Scientist: The target is a DUF86 domain-containing protein from Cyanophyceae.

Target sequence: MAFLIENYDELMALHRVVMEAKFSVEPNDPVIQGSPFVSTIANQVVEALIEMEVEKEGETSRLKWQEWRKLSPERREYQIIQAKLKSNTSWKTWNFDQQVKYVKDLASPLQVADELISNFLN

Starting minibinder: MRPEDLTKNTSEEEAEEIARELMEEAKRRGIDDPIDQIHWAAAQIRDKELRIRMHEAAQRLLGKLNAQ

Structure prediction before any mutation:
């Protein structure tokens, strides 16, 4: 049987657990950071939180979340992603689409603009 | 080679062969994206240290497959 979370406080807690697991400077399991399965969870939890907040408080909540989701070089998460890519360079031998997917999975639930992707890949 | 054969002493080439077999199994299960296959393969290893090693082997293998 599938597992379902409908409680806002529990979804927020899961979001924070995912953020901590992905964006710790010294992660307990570094395989988690790049996992597309974790990426799916991270994104779905944020989307659910957005839907619930919009229903209760209106579309300004969506705009606040969209701004928060923008990855930028000033963010701590950016430095952690950079460090991950520098610590294991196997990805440099992959094709471009695979590299882009990997960066996006590392960054989830944060969203990476195309120009920022080129910064990571160089 | 089989996933249960992976140990600290397994050579990098042997670890890559185990990774190949696991990624092929992932594909048989309907996981078509190679990045997803890498992570599915690693997830089959319960021991953290060996899981990290499998992950690294699968990443290297993907680069080699792309070069072919």
């Amino acid at each position: 049987m599938a597992f379902l979370i409908e409680n806002y406080d529990e979804l927020m807690a899961l979001h924070r657990v995912v953020m901590e697991a992905k964006f710790s400077v010294e992660p307990n399991d570094p395989v988690i950071q790049g996992s597309p399965f974790v990426s799916t969870i991270a994104n779905q939890v944020v989307e659910a939180l957005i839907e619930m907040e919009v229903e209760k408080e209106g579309e300004t909540s969506r705009l606040k979340w969209q701004e928060w989701r923008k990855l930028s070089p000033e963010r701590r998460e950016y430095q952690i992603i950079q460090a991950k890519l520098k610590s294991n360079t196997s990805w440099k031998t992959w094709n471009f689409d695979q590299q882009v997917k990997y960066v996006k999975d590392l960054a989830s639930p944060l969203q990476v603009a195309d120009e920022l992707i080129s910064n990571f890949l160089n | 080679m089989r996933p249960e054969d992976l140990t600290k002493n397994t050579s990098e080439e042997e670890a890559e062969e185990i990774a190949r077999e696991l990624m092929e199994e992932a594909k048989r299960r309907g996981i078509d994206d190679p990045i997803d296959q890498i992570h599915w393969a690693a997830a089959q290893i319960r021991d953290k240290e060996l899981r990290i090693r499998m992950h690294e082997a699968a990443q290297r293998l993907l680069g080699k497959l792309n070069a072919q």

Every structure and outcome we discuss is predicted by computation, and none is measured.

Would swapping the starting binder for the I52V, L62K mutant improve our hit?

Colleague: No, the prediction is a large setback. Both positions lie in the binder's third helix, where Ile52 rests on the target's Pro30 and Leu62 on its Trp94 and Gln98. Valine shortens one nonpolar side chain, and lysine brings a charge to the other site. Either could be costly, but the mutant cannot be placed reliably on the target, so the cause stays open.

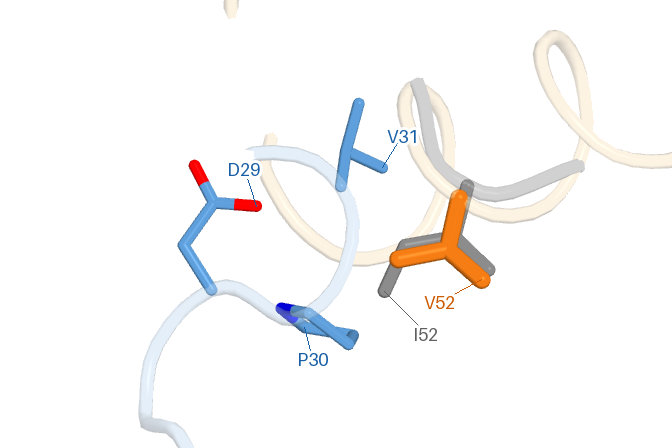
I52V near the target's Asp29, Pro30 and Val31, with the old side chain gray, the new one orange and target residues blue. The close-ups each come from a single predicted structure, whose polar contacts are dashed; a bond that most other predictions lack is treated as absent in the text.

Scientist: Does N66L weaken binding?

Colleague: No, predicted binding looks about the same. Near the end of the third helix, Asn66 hydrogen-bonds to the target's Gln98. Leucine cannot, and leans on the target's Trp94 instead, while the binder's Leu62 loses touch with Gln98. The gain and losses may roughly cancel. The starting design remains the current lead.

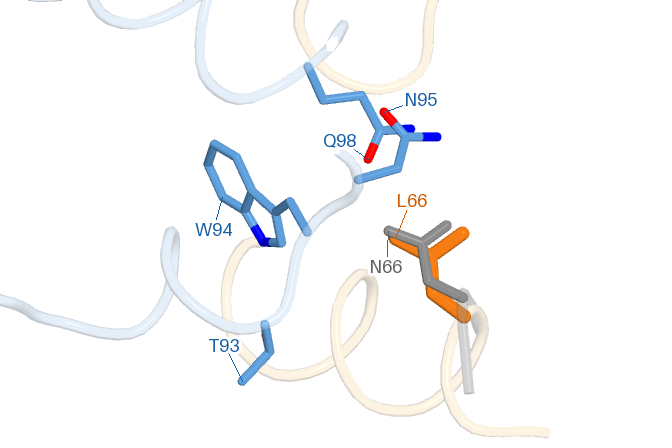
N66L with the target's Trp94 and Gln98.

Scientist: Does the D36F, A42H, I52K, R60D mutant bind more tightly or more loosely than the current lead?

Colleague: More loosely, by prediction. In the second helix, Phe36 adds contact with the target's Phe37 but gives up aspartate's salt bridge to its Lys101. The binder's Lys52 leaves the target's Pro30. His42 settles against the target's Val31 and Asp60 hydrogen-bonds to its Ser90, but these additions apparently fail to compensate. No single mutation can be blamed yet.

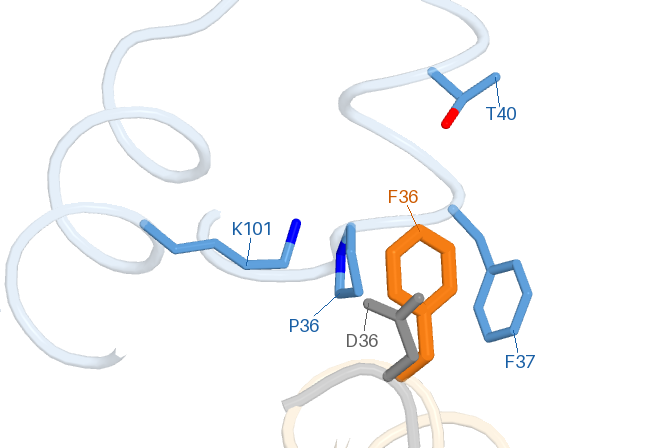
D36F with the target's Pro36, Phe37 and Lys101.

Scientist: What consequence does Q59L have for binding?

Colleague: Predicted binding becomes stronger, and this is now the current lead. In the third helix, Gln59 hydrogen-bonds to the target's Asn88 and Tyr102. Leucine forfeits those bonds but keeps both the backbone hydrogen bond to the target's Trp94 and the packing against it. Other contacts shift, with the binder's Ala43 and Arg51 reaching the target's Val31. In this setting, a nonpolar side chain may suit the aromatic surroundings better.

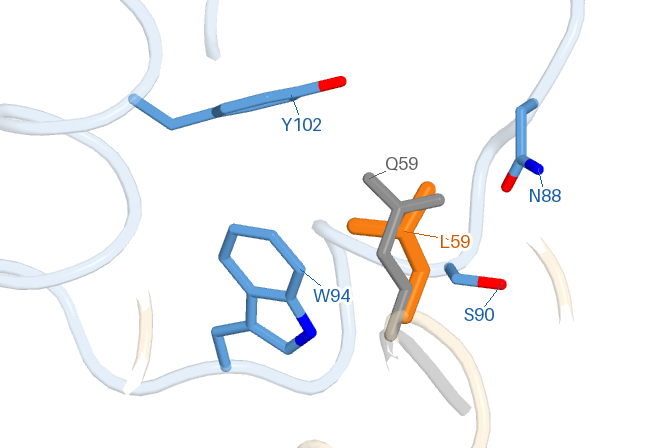
Q59L with the target's Asn88, Trp94 and Tyr102.

Scientist: Before I put L59P on the order sheet, does it hurt binding?

Colleague: Yes, predicted binding suffers badly, and no dependable complex emerges. Proline has no backbone amide hydrogen and tends to kink helices. It probably distorts the very stretch that holds Leu59 against the target's Trp94.

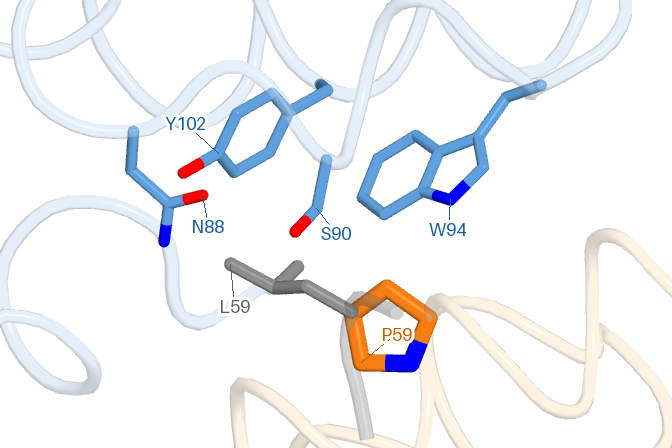
L59P near the target's Asn88, Trp94 and Tyr102.

Scientist: Is complex formation favored or disfavored by H39Y with A43D?

Colleague: Favored in the prediction, so both are carried forward. In the second helix, His39 lies along the target's Gly34, Ser35 and Pro36 and touches its Tyr102. Tyrosine loses the Tyr102 contact and a hydrogen bond to the Gly34 backbone, but extends to the target's Val31 and Phe37. The binder's Asp43 gives up alanine's contact with Val31 and only grazes Phe37. A broader ring over this largely nonpolar patch is a plausible explanation, though neither mutation is seen alone.

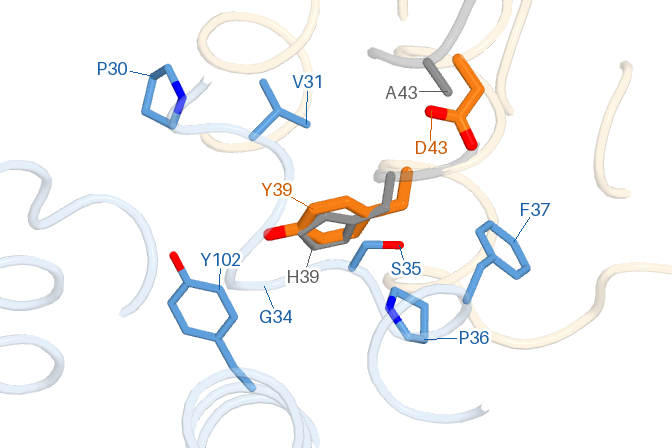
H39Y and A43D with the target's Val31, Gly34, Ser35, Pro36 and Phe37.

Scientist: Would swapping the current lead for the K48H, R51S, R60H, N66Y mutant be an improvement?

Colleague: No, a large predicted setback, with no trustworthy binding arrangement. In the current lead, Lys48 hydrogen-bonds to the backbone of the target's Asn28, Arg51 forms a salt bridge with its Asp29, Asn66 bonds to its Gln98, and Arg60 just brushes its Ser90. Changing polar contacts at both ends of the third helix may be too much at once.

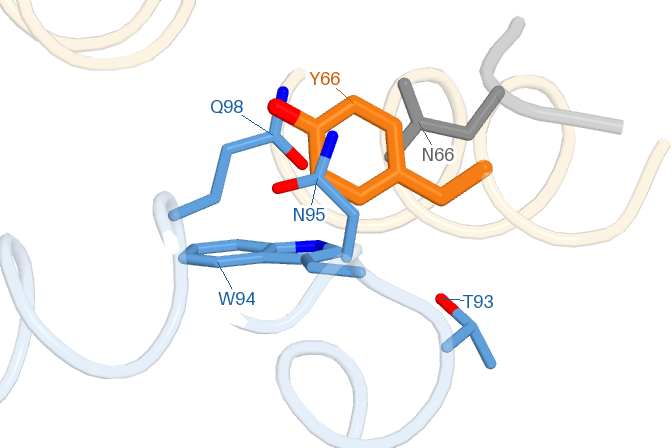
N66Y near the target's Trp94 and Gln98, with the mutant laid onto the earlier design's pose.

Scientist: Does I31V with L59Q weaken binding?

Colleague: Yes, it is predicted to. Binder position 31 lies in a loop and makes no lasting target contact with either side chain. The restored Gln59 keeps the Trp94 contacts and hydrogen-bonds to the target's Asn88, though not its Tyr102. The binder's Lys48 also loses its bond to the target's Asn28 backbone. This agrees with the earlier preference for leucine, but I31V could contribute.

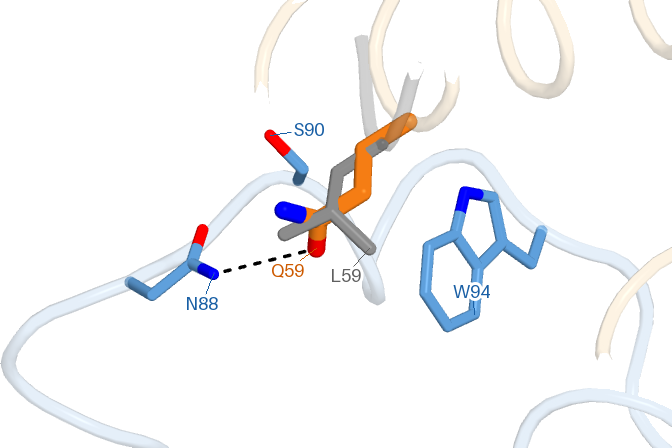
L59Q with the target's Asn88, Ser90 and Trp94.

Scientist: Does the Y39M, I52W, H55Y, G63V mutant bind more tightly or more loosely?

Colleague: Far more loosely, the prediction says, and its placement is unreliable. Methionine removes the binder's broad ring at 39. The other mutations add bulk along the third helix, where Ile52 meets the target's Pro30, His55 meets its Val31, and Gly63 skims its Thr93 and Trp94. Crowding is plausible, but I cannot locate the cause.

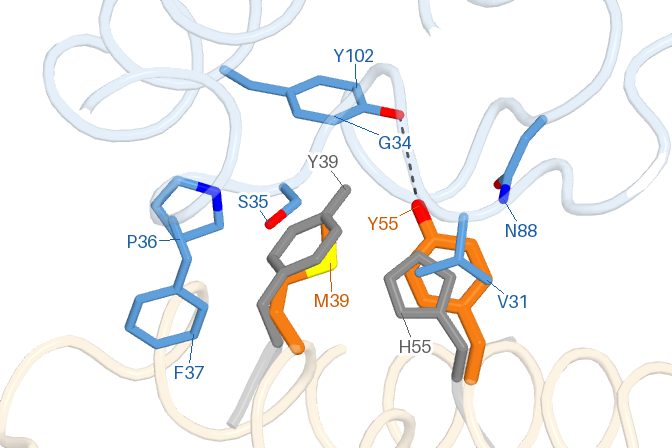
Y39M and H55Y near the target's Val31, Pro36, Phe37 and Tyr102.

Scientist: What does I35L do to binding?

Colleague: Essentially nothing, as modelled, so Ile35 stays. This second-helix residue nestles against the target's Trp94, Gln98 and Lys101. Leucine keeps all of that and also reaches its Tyr102. The site seems to accept either shape of a medium-sized aliphatic side chain.

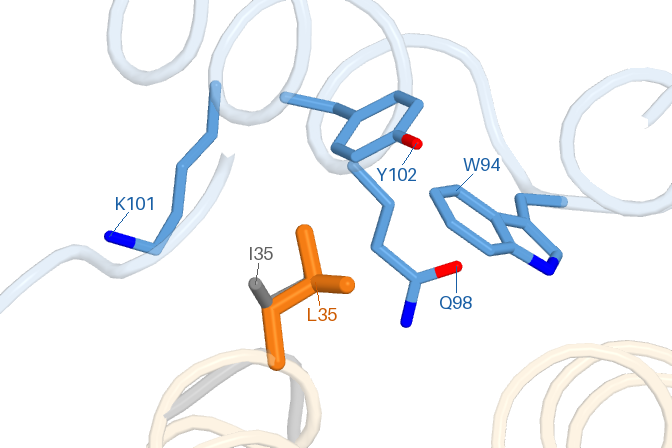
I35L with the target's Trp94, Gln98, Lys101 and Tyr102.

Scientist: Before I order D36F on its own, does it hurt binding?

Colleague: Yes, predicted binding suffers. Phenylalanine still touches the target's Pro36 and Lys101 and adds its Phe37, and the binder's Ile35, Ile38 and Tyr39 gain contacts too. But the salt bridge to Lys101 is gone. With the mutation isolated, I infer that this charge pair is worth more than the extra packing.

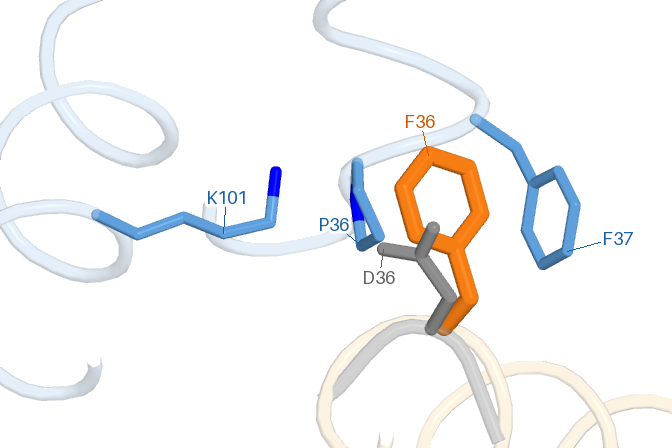
D36F with the target's Pro36, Phe37 and Lys101.

Scientist: Is complex formation favored or disfavored by N66L in the current lead?

Colleague: Disfavored in this prediction, although it is neutral in the starting design. The trade is the same: Leu66 meets the target's Trp94, the hydrogen bond to its Gln98 disappears, and the binder's Leu62 loses Gln98 as well. The contacts don't explain why the outcomes differ, but leucine helps in neither background.

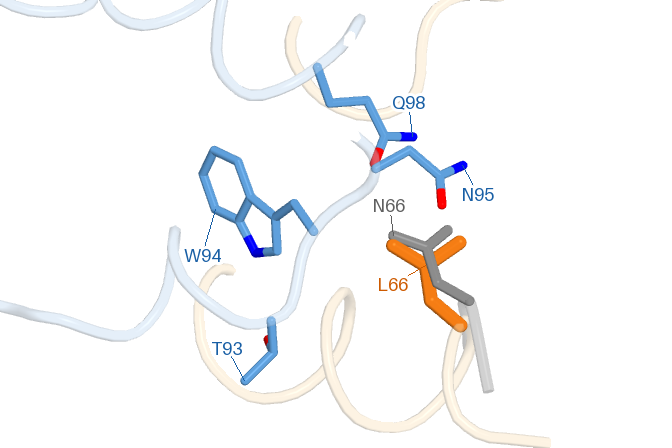
N66L with the target's Trp94 and Gln98.

Scientist: Would swapping the current lead for the E21A, I31V, H55V, L59Q mutant improve our hit?

Colleague: Yes, a predicted improvement, and it becomes the current lead. Binder positions 21, in the first helix, and 31 stay clear of the target. Val55 keeps histidine's contact with the target's Val31, and Gln59 now hydrogen-bonds to both its Asn88 and its Tyr102.

Scientist: Yet I31V with L59Q is a predicted setback in that same background.

Colleague: So the difference lies with E21A, H55V or both. A small nonpolar residue at 55 may suit the target's Val31 and let Gln59 settle better, while alanine may favor the first helix. The Tyr102 bond alone cannot be the explanation, since the starting design has it too.

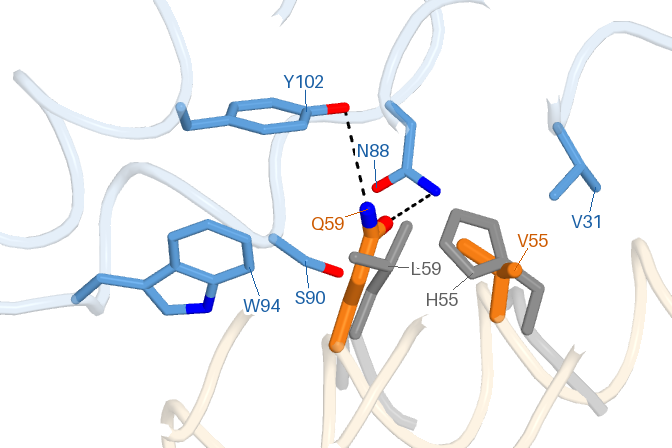
L59Q and H55V with the target's Val31, Asn88, Trp94 and Tyr102.

Scientist: Does R51Y weaken binding?

Colleague: Yes, according to the prediction. Tyrosine hydrogen-bonds to the target's Asp29 and lies against its Val31, but it cannot reproduce arginine's salt bridge with Asp29. The binder's Gln59 also loses its bond to the target's Tyr102. A neutral donor appears to be a poor substitute for positive charge beside this acidic loop residue.

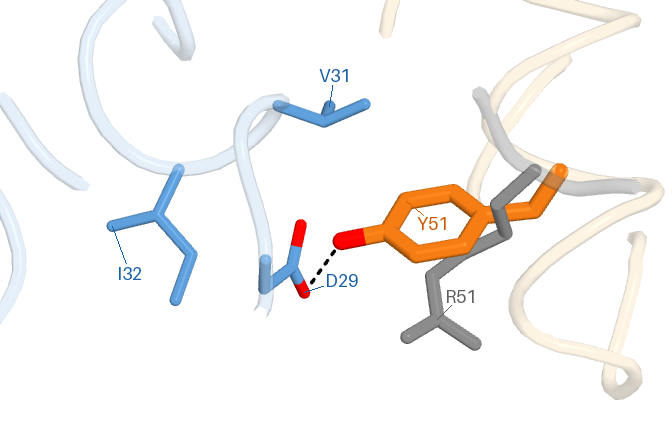
R51Y with the target's Asp29, Val31 and Ile32.

Scientist: Does the I35F, I38F, E56D, R60K mutant bind more tightly or more loosely?

Colleague: Much more loosely, as computed. The binder's Phe35 picks up the target's Pro36 and Tyr102 but loses its Gln98, and Phe38 presses on its Trp94, which isoleucine only grazes. Asp56 and Lys60 remain marginal to the interface. Meanwhile, the binder's Asp33 leaves the target's Lys101, and Gln59 loses the Tyr102 bond. The added rings may crowd the area around Trp94, though their effect is not isolated.

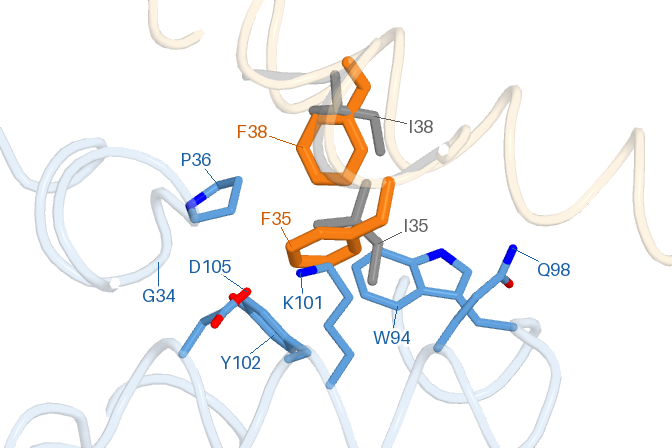
I35F and I38F with the target's Pro36, Trp94, Lys101 and Tyr102.

Scientist: What consequence do D36E and L62F have together?

Colleague: Predicted binding becomes much weaker. Glu36 keeps the negative charge, yet it lies against the target's Pro36 and Phe37 and no longer pairs with its Lys101. Phe62 meets the target's Trp94 and Gln98, as leucine does. The lost salt bridge echoes D36F and suggests that length matters as well as charge, although the larger residue at 62 may share the blame.

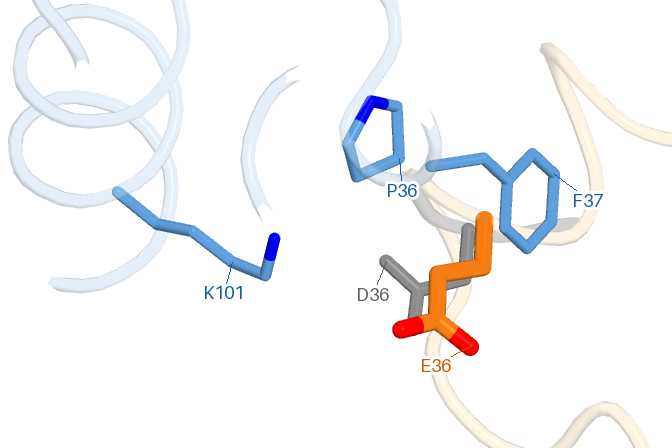
D36E with the target's Pro36, Phe37 and Lys101.

Scientist: Before I order I38D with R51A, does that hurt binding?

Colleague: Yes, severely, in the prediction. Ala51 abandons the salt bridge to the target's Asp29 and only skims its Val31. Asp38 loses isoleucine's faint contact with the target's Trp94, and a charge there might unsettle the binder's second helix. Gln59 again loses its Tyr102 bond. The result fits a need for Arg51, without separating the mutations.

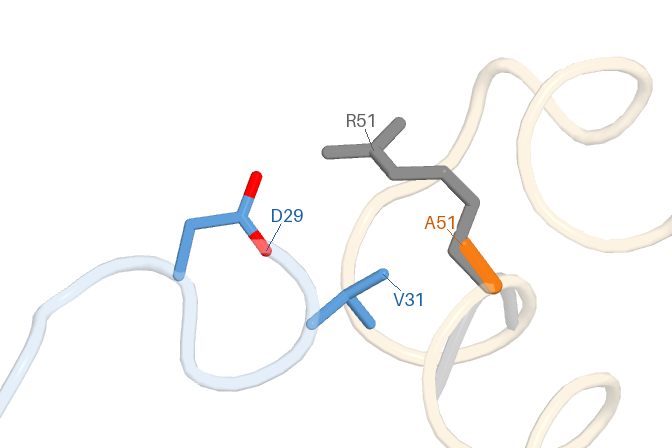
R51A with the target's Asp29 and Val31.

Scientist: Is complex formation favored or disfavored by D33W, Y39I, V55T and R60Q together?

Colleague: Strongly disfavored, as modelled. The binder's Ile39 no longer covers the target's Gly34, the more polar Thr55 hardly reaches its Val31, and Gln59 loses the Tyr102 bond. Trp33, in a binder loop, adds contact with the target's Asp97, and Gln60 hydrogen-bonds to its Ser90. These peripheral gains probably cannot offset poorer packing in the middle.

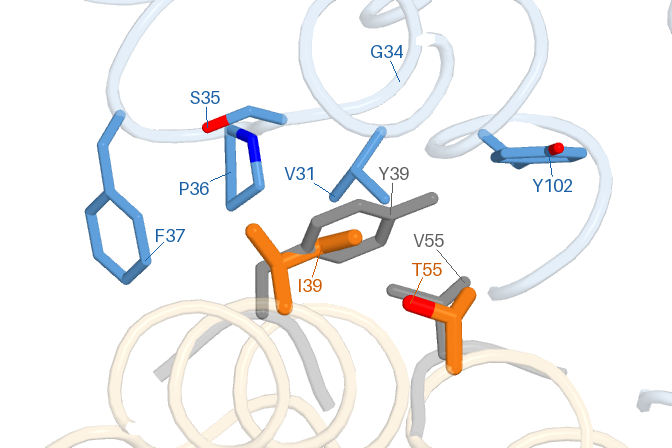
Y39I and V55T with the target's Val31, Gly34, Pro36 and Phe37.

Scientist: Would swapping the current lead for the G63A mutant be an improvement?

Colleague: No, a predicted setback. Gly63, in the third helix, passes lightly over the target's Thr93 and Trp94. Alanine does likewise and also brushes its Ser90, so the contacts explain little. Since alanine normally favors a helix, I suspect that even a methyl group hinders close approach here.

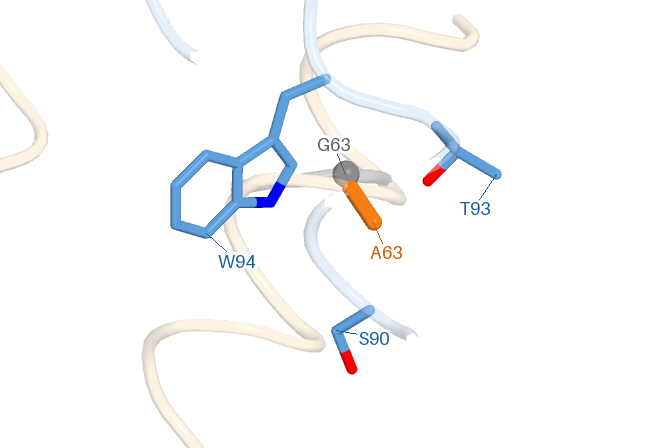
G63A with the target's Ser90, Thr93 and Trp94.

Scientist: Which design comes out best overall?

Colleague: The one carrying E21A, I31V, H39Y, A43D and H55V, with position 59 back to its original glutamine. It is predicted to bind far better than the starting design, with a confidently modelled interface.

Final sequence: MRPEDLTKNTSEEEAEEIARALMEEAKRRGVDDPIDQIYWAADQIRDKELRIRMVEAAQRLLGKLNAQ

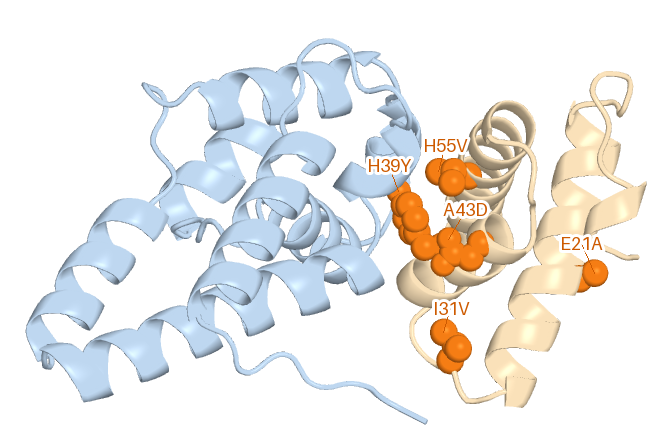
The whole final complex, with the target pale blue, the binder pale orange and side chains that differ from the start as orange spheres.

Scientist: What does this target want from a binder?

Colleague: The predictions favor close nonpolar packing flanked by well-placed charges. The clearest preferences are the binder's Asp36 opposite the target's Lys101 and Arg51 opposite its Asp29. Binder residues Lys48 and Asn66 add hydrogen bonds to the target's Asn28 and Gln98, respectively.

Around the target's Trp94, they favor isoleucine or leucine at binder position 35, leucine at 62 and glycine at 63. Position 59 takes leucine or glutamine, depending on the rest of the design. Over the target's stretch from Pro30 to Phe37, the best design uses Tyr39, Trp40, Ile52 and Val55, though none of these is varied alone.

The predictions argue against proline within the third helix, trading a salt bridge for more packing, and enlarging several interface side chains at once. Extra contacts alone are no sign of better predicted binding.